Q: How does a small helical binder grip a site where greasy side chains lie among charges and exposed backbone? The target is the transport-associated OB type 1 domain-containing protein of Campylobacter ureolyticus.

Target sequence: MNKIKAKVTNIKECGDLSHLFLDSCIGNLSLVMLSADFDIGDEIEIGFKESVVAVLVGKCDTLSYSNQIKVIINLVEMGEILTKICGIYKSSNVEIISLITTNSAKRLNLKSGDEATFLIKATDMFVV

Starting binder, 64 residues: NKAIKKIKKLLKLMKKAKSKKDKIKIYEQYKKVVKSYEESDEDDYEVDIAIIEVTNRLEYFLNQ

Here is the predicted structure of the unmutated complex.
């Protein structure tokens, strides 16, 4: 599981849901949670599963993913069905792990040293 | 929404729980609330999103 320390910079609420906006060592992030009990300026830790991290090769500015994290691929560990991809966020040297199908990893031709963007939906992040 | 109120209560209890036994009991109660909602005729997107987020948090807390 990926874990990142973050600071709450804004909160939008509607009904029972809160959309938290965060500043972190891997850039600006956001998540959706049930009824936040935080204040702006609070320091929290967030988590997201490796299996919810999608990978973009190239550039696209028409994606609905709220969390788009530019990385340099450090390691590609191919299994028979699943491939583990380690990406490094350059400015903080933070490691983020993605788990995708091996078929997708081959189609994308992922190699160490490649630039990529890791994609996580705001609804797939959570506070720990 | 009745499901949301129950989920909020269970999340609050989980955050305060100290023993693994109590955490397991709370998670089992949570699963019953989710099952009851899923078997109902209700279709509430706020509840659907809350379930995704809260399930991830409860599983994390259970395994700590």
């Amino acid at each position: 599981m990926n874990k990142i320390k973050a600071k709450v910079t804004n909160i939008k609420e509607c009904g029972d849901l809160s959309h938290l906006f965060l500043d972190s060592c891997i850039g600006n992030l956001s998540l959706v949670m049930l009824s936040a009990d935080f204040d702006i300026g609070d320091e929290i830790e967030i988590g997201f599963k490796e299996s919810v991290v999608a990978v973009l090769v190239g550039k696209c500015d028409t994606l609905s993913y709220s969390n788009q994290i530019k990385v340099i691929i450090n390691l590609v560990e191919m299994g028979e069905i699943l491939t583990k991809i380690c990406g490094i966020y350059k400015s903080s040297n933070v490691e983020i792990i993605s788990l995708i199908t091996t078929n997708s990893a081959k189609r994308l031709n992922l190699k160490s040293g490649d630039e990529a963007t890791f994609l996580i939906k705001a609804t797939d992040m959570f506070v720990v | 929404n009745k499901a949301i109120k129950k989920i909020k209560k269970l999340l609050k209890l989980m955050k305060k729980a100290k023993s693994k036994k109590d955490k397991i009991k709370i998670y089992e109660q949570y699963k019953k609330v989710v099952k009851s909602y899923e078997e109902s005729d209700e279709d509430d997107y706020e509840v659907d999103i809350a379930i995704i987020e809260v399930t991830n948090r409860l599983e994390y807390f259970l395994n700590q």

A: It has to cover the nonpolar surface while giving partners to the polar groups it buries. Here helix 1 meets target Asp16, Leu34 and Ser35, and helix 3 runs from target Leu17 to Val128. All the structures and outcomes that follow are model predictions, and none is an experimental measurement. Each mutant is built from, and compared with, the best binder so far, the incumbent.

Q: Does tyrosine in place of Ile49, with leucine in place of Phe61, improve affinity?

A: No, predicted affinity drops. Tyr49 keeps isoleucine's contacts with target Leu17 and Thr123 and adds hydrogen bonds to the backbone of target Val32 and Thr123. Leu61, however, loses phenylalanine's hold on target Val128. That loss may outweigh the new bonds, or tyrosine's bulk may carry its own cost.

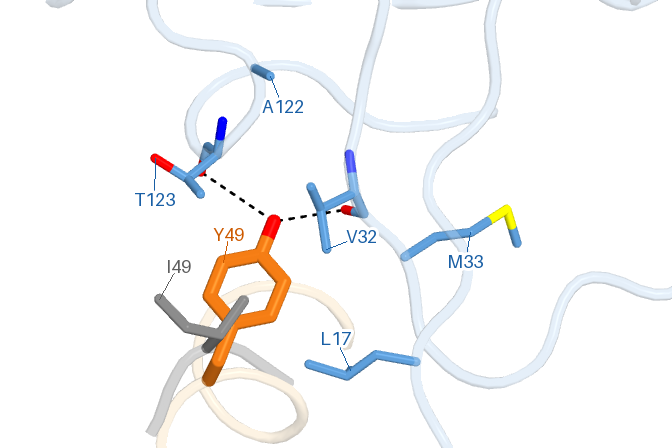
Tyrosine (orange) in place of Ile49 (gray), with target residues including Leu17, Val32 and Thr123 in blue. The close-ups each come from a single predicted structure, whose polar contacts are dashed; the text goes by what most predictions agree on, which may be fewer bonds.

Q: Is a mutant with leucine in place of Glu46 and glutamine in place of Asn56 worth synthesizing for tighter binding?

A: No, it is predicted to bind far worse. Glu46 rests against target Leu17, while Asn56 hydrogen-bonds to target Lys49 and touches Phe126. The mutant cannot be placed reliably on the target. Glutamine may be too long for asparagine's spot, but either mutation could be responsible.

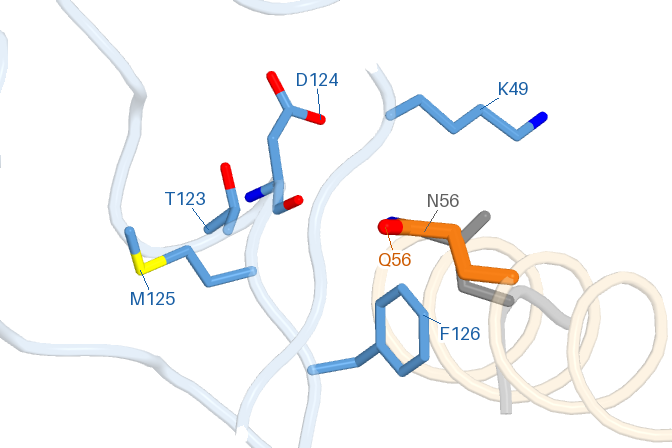
Glutamine in place of Asn56, near target Lys49 and Phe126.

Q: With glutamine in place of Lys35, how does the binder compare with the incumbent?

A: It is predicted to bind comparably. Position 35 lies on helix 2, where neither side chain makes lasting contact with the target, so its charge probably matters little. The starting design remains the incumbent.

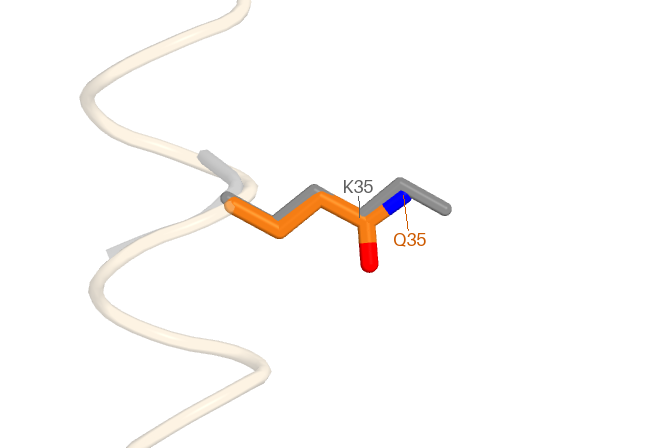
Glutamine in place of Lys35, with no target residue near enough to draw.

Q: Does binding go down with leucine in place of Ala50 and alanine in place of Val54?

A: Yes, computed binding falls sharply. The original residues sit a turn apart on helix 3, both against target Leu34, and the mutant has no dependable bound structure. Moving bulk from one turn to the next may spoil the fit around that leucine, even though both positions stay nonpolar.

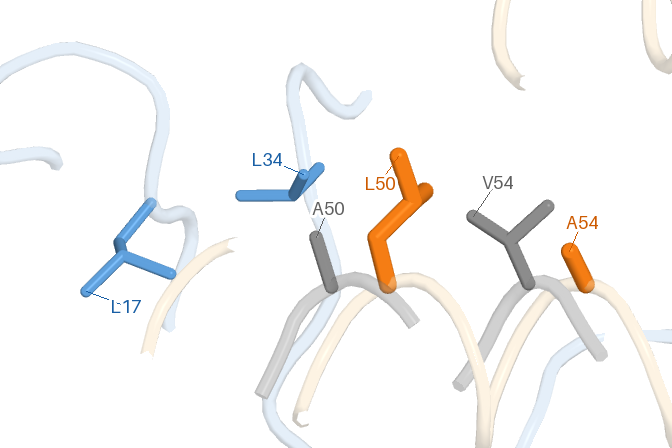
Leucine in place of Ala50 and alanine in place of Val54, near target Leu17 and Leu34.

Q: What would you expect histidine in place of Ile52 to do to binding?

A: Strengthen it, according to the prediction. Ile52, on helix 3, only grazes target Thr123 and Asp124. Histidine hydrogen-bonds to that threonine's backbone and to the aspartate, so its ring nitrogens seem to suit a polar patch to which a hydrocarbon offers little. This mutant becomes the incumbent.

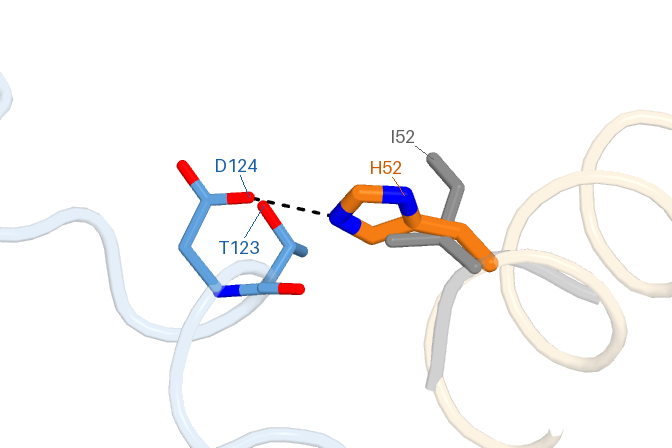
Histidine in place of Ile52, beside target Thr123 and Asp124.

Q: Does methionine in place of Val54 improve affinity?

A: No, modelled affinity drops steeply. Valine sits against target Leu34, whereas with methionine the binder's placement is uncertain. The likely lesson is that this spot favors a compact side chain over a long, flexible one, however greasy.

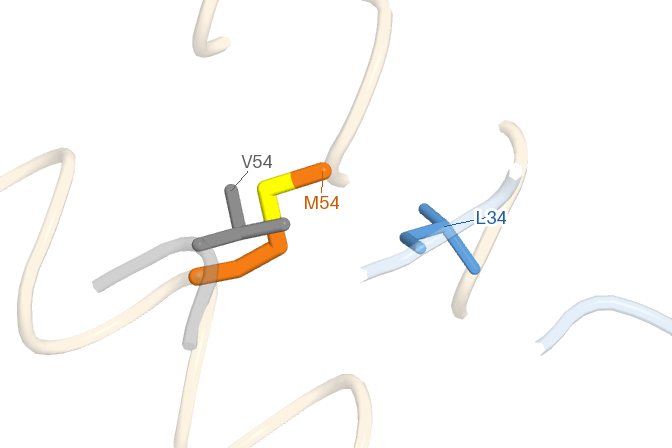
Methionine in place of Val54, beside target Leu34.

Q: Is it worth making a mutant with glutamate in place of Ile49 and proline in place of Asn56?

A: No, it is expected to bind far worse, and no trustworthy complex emerges. Glutamate puts a charge where isoleucine covers target Leu17 and Thr123. Proline cannot make asparagine's hydrogen bond to target Lys49, and it tends to break helices. Either could be enough.

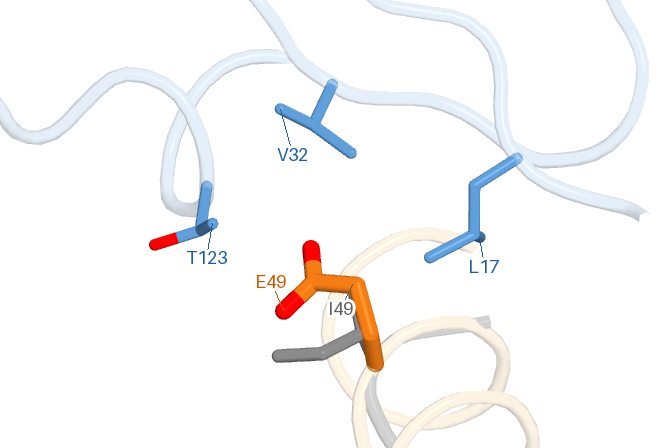
Glutamate in place of Ile49, near target Leu17, Val32 and Thr123.

Q: How does glutamate in place of Tyr60 compare with the incumbent?

A: Its predicted binding is much weaker. Near the end of helix 3, tyrosine lies across target Met1, Lys3 and Val128. The mutant's position is too uncertain to read contacts from, but a carboxylate is presumably a poor substitute for that broad ring, even with a lysine nearby.

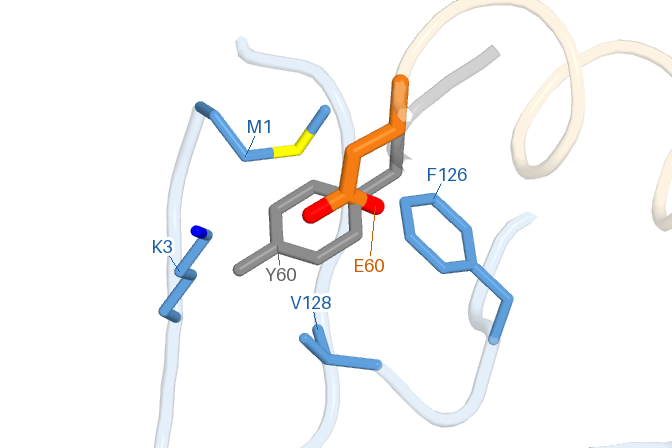
Glutamate in place of Tyr60, near target Met1, Lys3 and Val128.

Q: Does binding fall with phenylalanine in place of Ile7 and serine in place of Arg57?

A: Yes, a large fall is predicted. On helix 1, residue 7 only brushes target Leu34 in either form. Arg57 lies along target Phe126 and Val127 and hydrogen-bonds to the valine's backbone, while serine hardly reaches them. Binder Ile49 also loses target Thr123. The contacts point toward the missing arginine, though this pair does not isolate it.

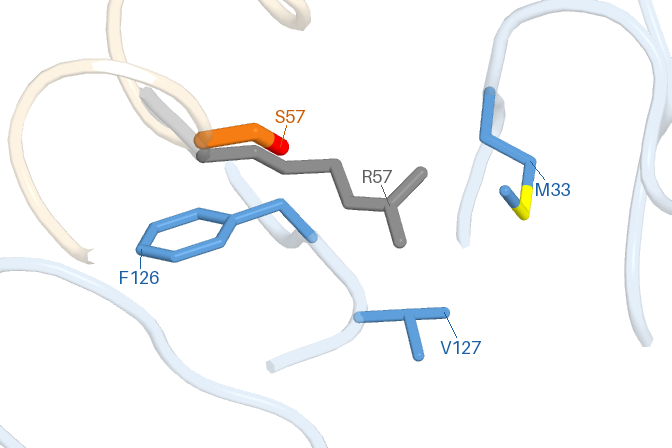
Serine in place of Arg57, near target Met33, Phe126 and Val127.

Q: What should isoleucine in place of Glu53 do to binding?

A: The prediction is that it weakens it. Glutamate touches target Met33 and hydrogen-bonds to the backbone of Leu34. Isoleucine meets target Val32 and Met33 but cannot make that bond. Binder His52 and Tyr60 gain some packing, yet Ala50 loses target Leu34 and Asn56 its bond to target Lys49. Extra nonpolar contact apparently fails to repay those losses.

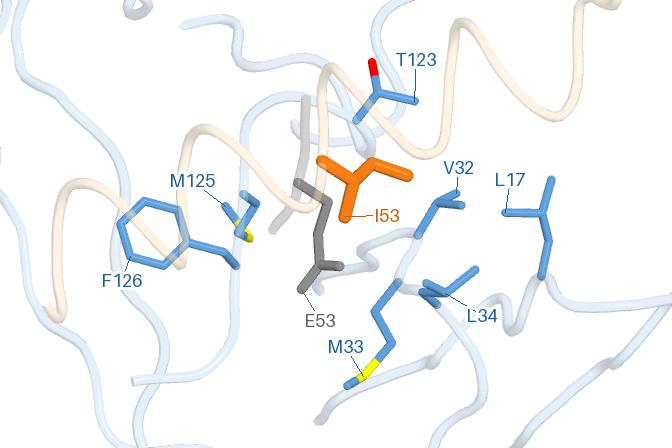
Isoleucine in place of Glu53, near target Val32, Met33 and Leu34.

Q: Does glutamine in place of Arg57 raise affinity?

A: No, computed affinity is far lower. Glutamine keeps the contact with target Phe126 and the bond to the Val127 backbone, but no longer packs against that valine. Binder Glu53 trades target Met33 and the Leu34 bond for Val32, and binder Ile49 loses target Thr123. Arginine's long side chain may therefore help seat the whole helix.

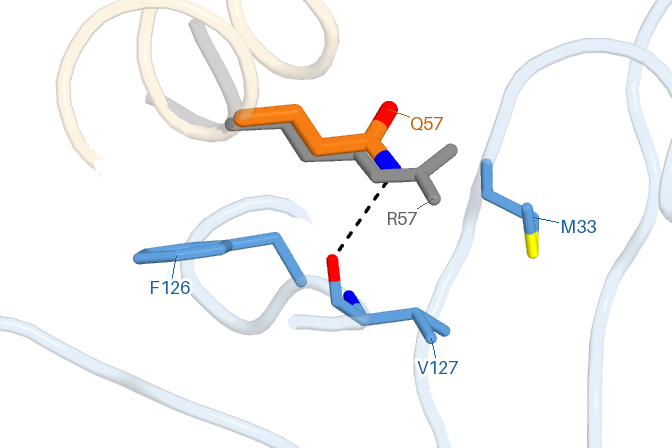
Glutamine in place of Arg57, near target Met33, Phe126 and Val127.

Q: Would histidine in place of Glu53 be worth synthesizing?

A: No, the model has it binding far worse. Histidine keeps target Met33 and reaches Phe126, but the bond to the target's Leu34 backbone disappears, and binder Arg57 loses its own contact with Phe126. The ring may be crowding a neighbor while failing to replace the carboxylate.

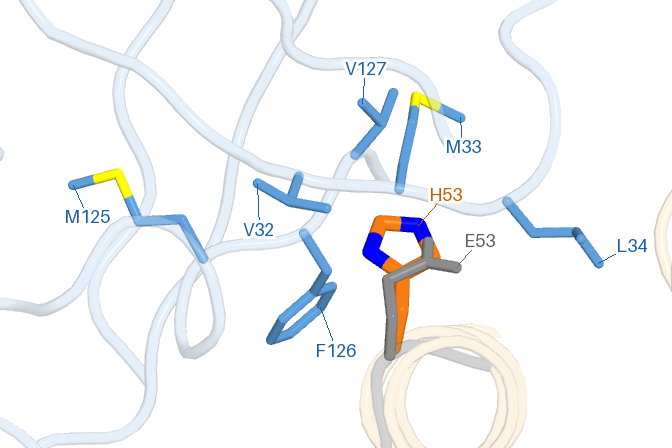
Histidine in place of Glu53, near target Met33, Leu34 and Phe126.

Q: With serine in place of Glu53 and histidine in place of Phe61, how does the binder compare?

A: It is predicted to bind worse than the incumbent. Serine only skims the target strand and loses the Leu34 backbone bond, and histidine scarcely meets target Val128, which phenylalanine covers. Binder Tyr60 gains a hydrogen bond to target Lys3 and contact with Phe126, and binder Glu46 no longer sits close to target Asp16. Against that, binder Asn56 loses its bond to target Lys49, and Arg57 loses target Phe126. Both mutations may contribute.

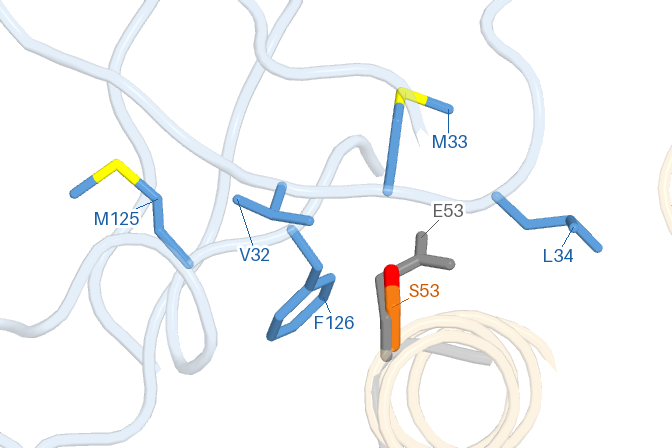
Serine in place of Glu53, near target Val32, Met33, Leu34 and Phe126.

Q: Does binding go down with tyrosine in place of Asn56?

A: Yes, by a wide margin in the prediction. Tyrosine touches target Met1, Lys49 and Phe126, but asparagine's hydrogen bond to that lysine is gone, as is the lysine's salt bridge with binder Glu59. Target Phe126 now meets binder His52 and Glu53 and loses Arg57. The large ring seems to disrupt a polar arrangement that the small amide supports.

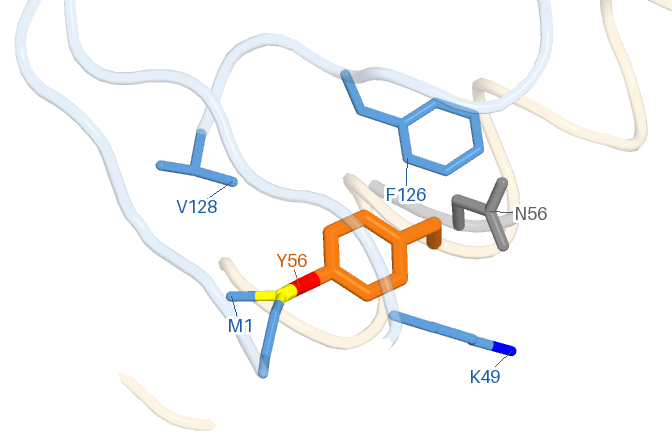
Tyrosine in place of Asn56, near target Met1, Lys49 and Phe126.

Q: What do you expect from threonine in place of Glu46 together with aspartate in place of Glu53?

A: Stronger predicted binding. Threonine keeps the contact with target Leu17 while removing a negative charge beside target Asp16. Aspartate preserves the contact with target Met33 and the Leu34 backbone bond, using a shorter, less flexible side chain. Reduced repulsion, a neater fit or both could explain the gain. Both mutations join His52 in the new incumbent.

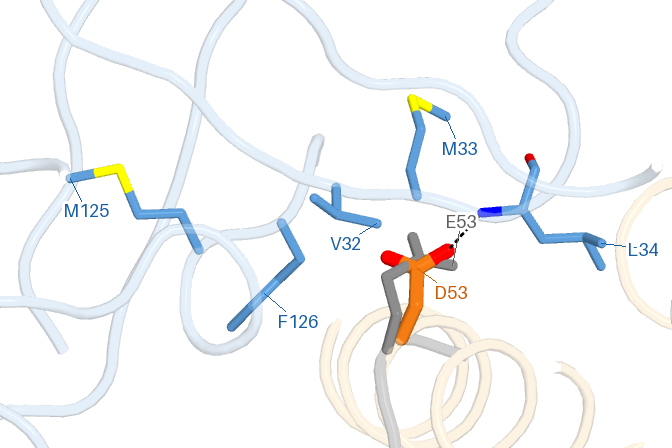
Aspartate in place of Glu53, near target Met33 and Leu34.

Q: Does affinity improve with tryptophan in place of Thr46 and aspartate in place of Tyr60?

A: No, predicted affinity drops a long way. Tryptophan keeps target Leu17 and adds Asp16. Aspartate forms a salt bridge with target Lys3 and touches Phe126, but gives up tyrosine's contacts with Met1 and Val128. Binder Arg57 and Phe61 also lose their packing against target Val127 and Val128, respectively. This echoes the earlier glutamate at position 60, although tryptophan may share the blame.

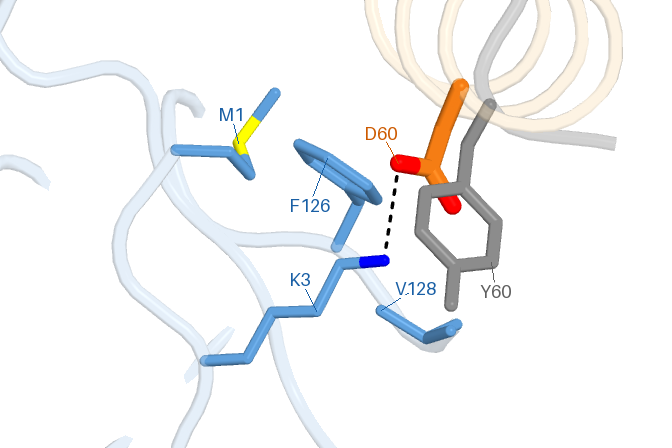
Aspartate in place of Tyr60, near target Met1, Lys3, Phe126 and Val128.

Q: For tighter binding, is valine in place of Ala3 with isoleucine in place of His52 worth making?

A: Probably not, since modelled binding looks unchanged. Binder residue 3, on helix 1, has no persistent target contact either way. Isoleucine gives up the hydrogen bonds to target Thr123 and Asp124 and merely grazes the threonine. Given histidine's earlier gain, the contacts do not explain this tie. The incumbent keeps Ala3 and His52.

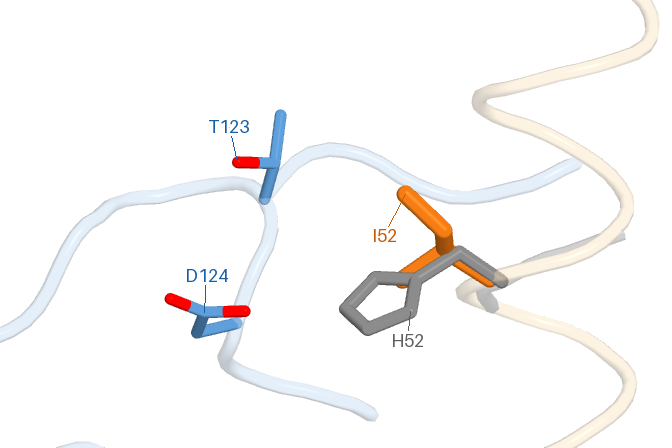
Isoleucine in place of His52, beside target Thr123 and Asp124.

Q: How does glutamate in place of Thr46, with valine in place of Ile49, compare with the incumbent?

A: Computed binding is comparable, so the incumbent stays. Both positions still touch target Leu17, though valine no longer reaches Thr123. Glutamate returns without its earlier close approach to target Asp16. That hints that threonine is dispensable and that binder Asp53 matters more to their joint gain, but the valine clouds the comparison.

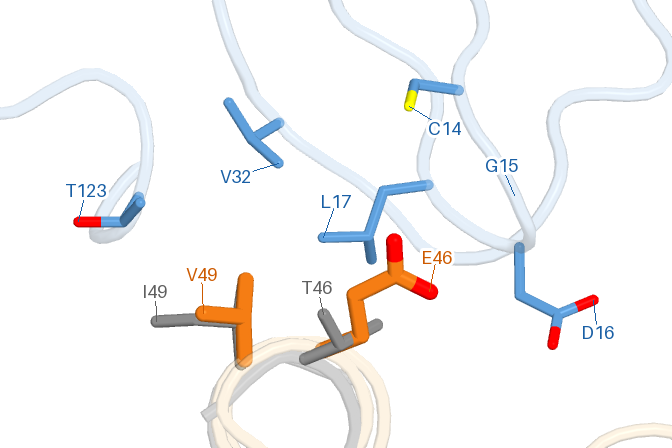
Valine in place of Ile49 and glutamate in place of Thr46, near target Asp16, Leu17 and Thr123.

Q: Does glutamine in place of Lys15 lower binding?

A: No, predicted binding stays level. Neither residue engages the target steadily from this part of helix 1, so there is probably little to gain or lose. The mutation is not kept.

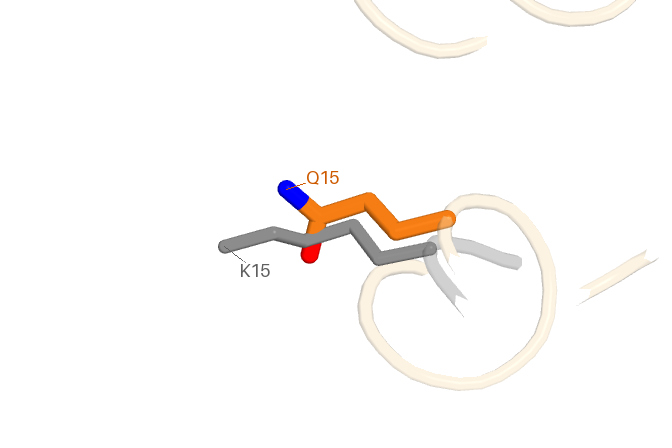
Glutamine in place of Lys15, with no target residue near enough to draw.

Q: Which design comes out best overall?

A: The one with threonine in place of Glu46, histidine in place of Ile52 and aspartate in place of Glu53. It is predicted to bind far better than the starting design, and its interface is modelled with confidence.

Final binder: NKAIKKIKKLLKLMKKAKSKKDKIKIYEQYKKVVKSYEESDEDDYTVDIAIHDVTNRLEYFLNQ

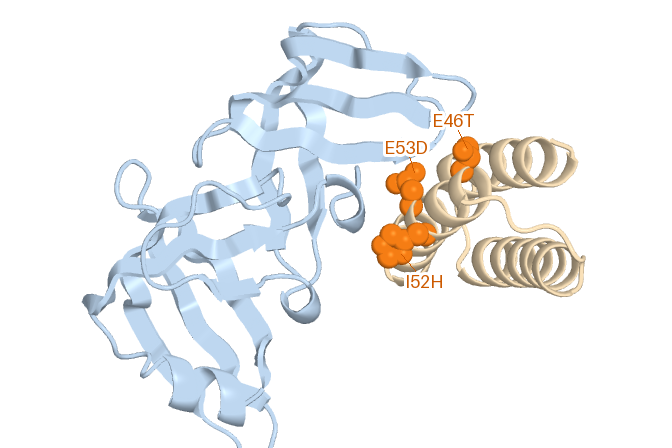
The final complex, with the target in pale blue, the binder in pale orange and the side chains that differ from the start as orange spheres.

Q: What does this target want from a binder?

A: The predictions favor close nonpolar packing interleaved with well-placed hydrogen bonds, mostly from helix 3. Target Leu34 is best served by compact Ala50 and Val54 on the binder. They are joined by Ile4 and Lys8, which are never varied here, with Lys8 also forming a salt bridge to target Asp16. Binder positions 46 and 49 cover target Leu17 and allow some latitude, with a branched aliphatic residue favored at 49. At the far end, the binder does best with long Arg57 along target Phe126 and Val127, and aromatic Tyr60 and Phe61 over target Val128.

In between, the predictions favor a carboxylate at binder position 53 for the target's Leu34 backbone, and the small amide of Asn56 for target Lys49. His52 suits target Thr123 and Asp124, though its benefit may depend on context. They argue against added bulk at binder positions 54 and 56, a shorter side chain at 57, an acid at 60, and trading the hydrogen bonds at 53 or 56 for more packing.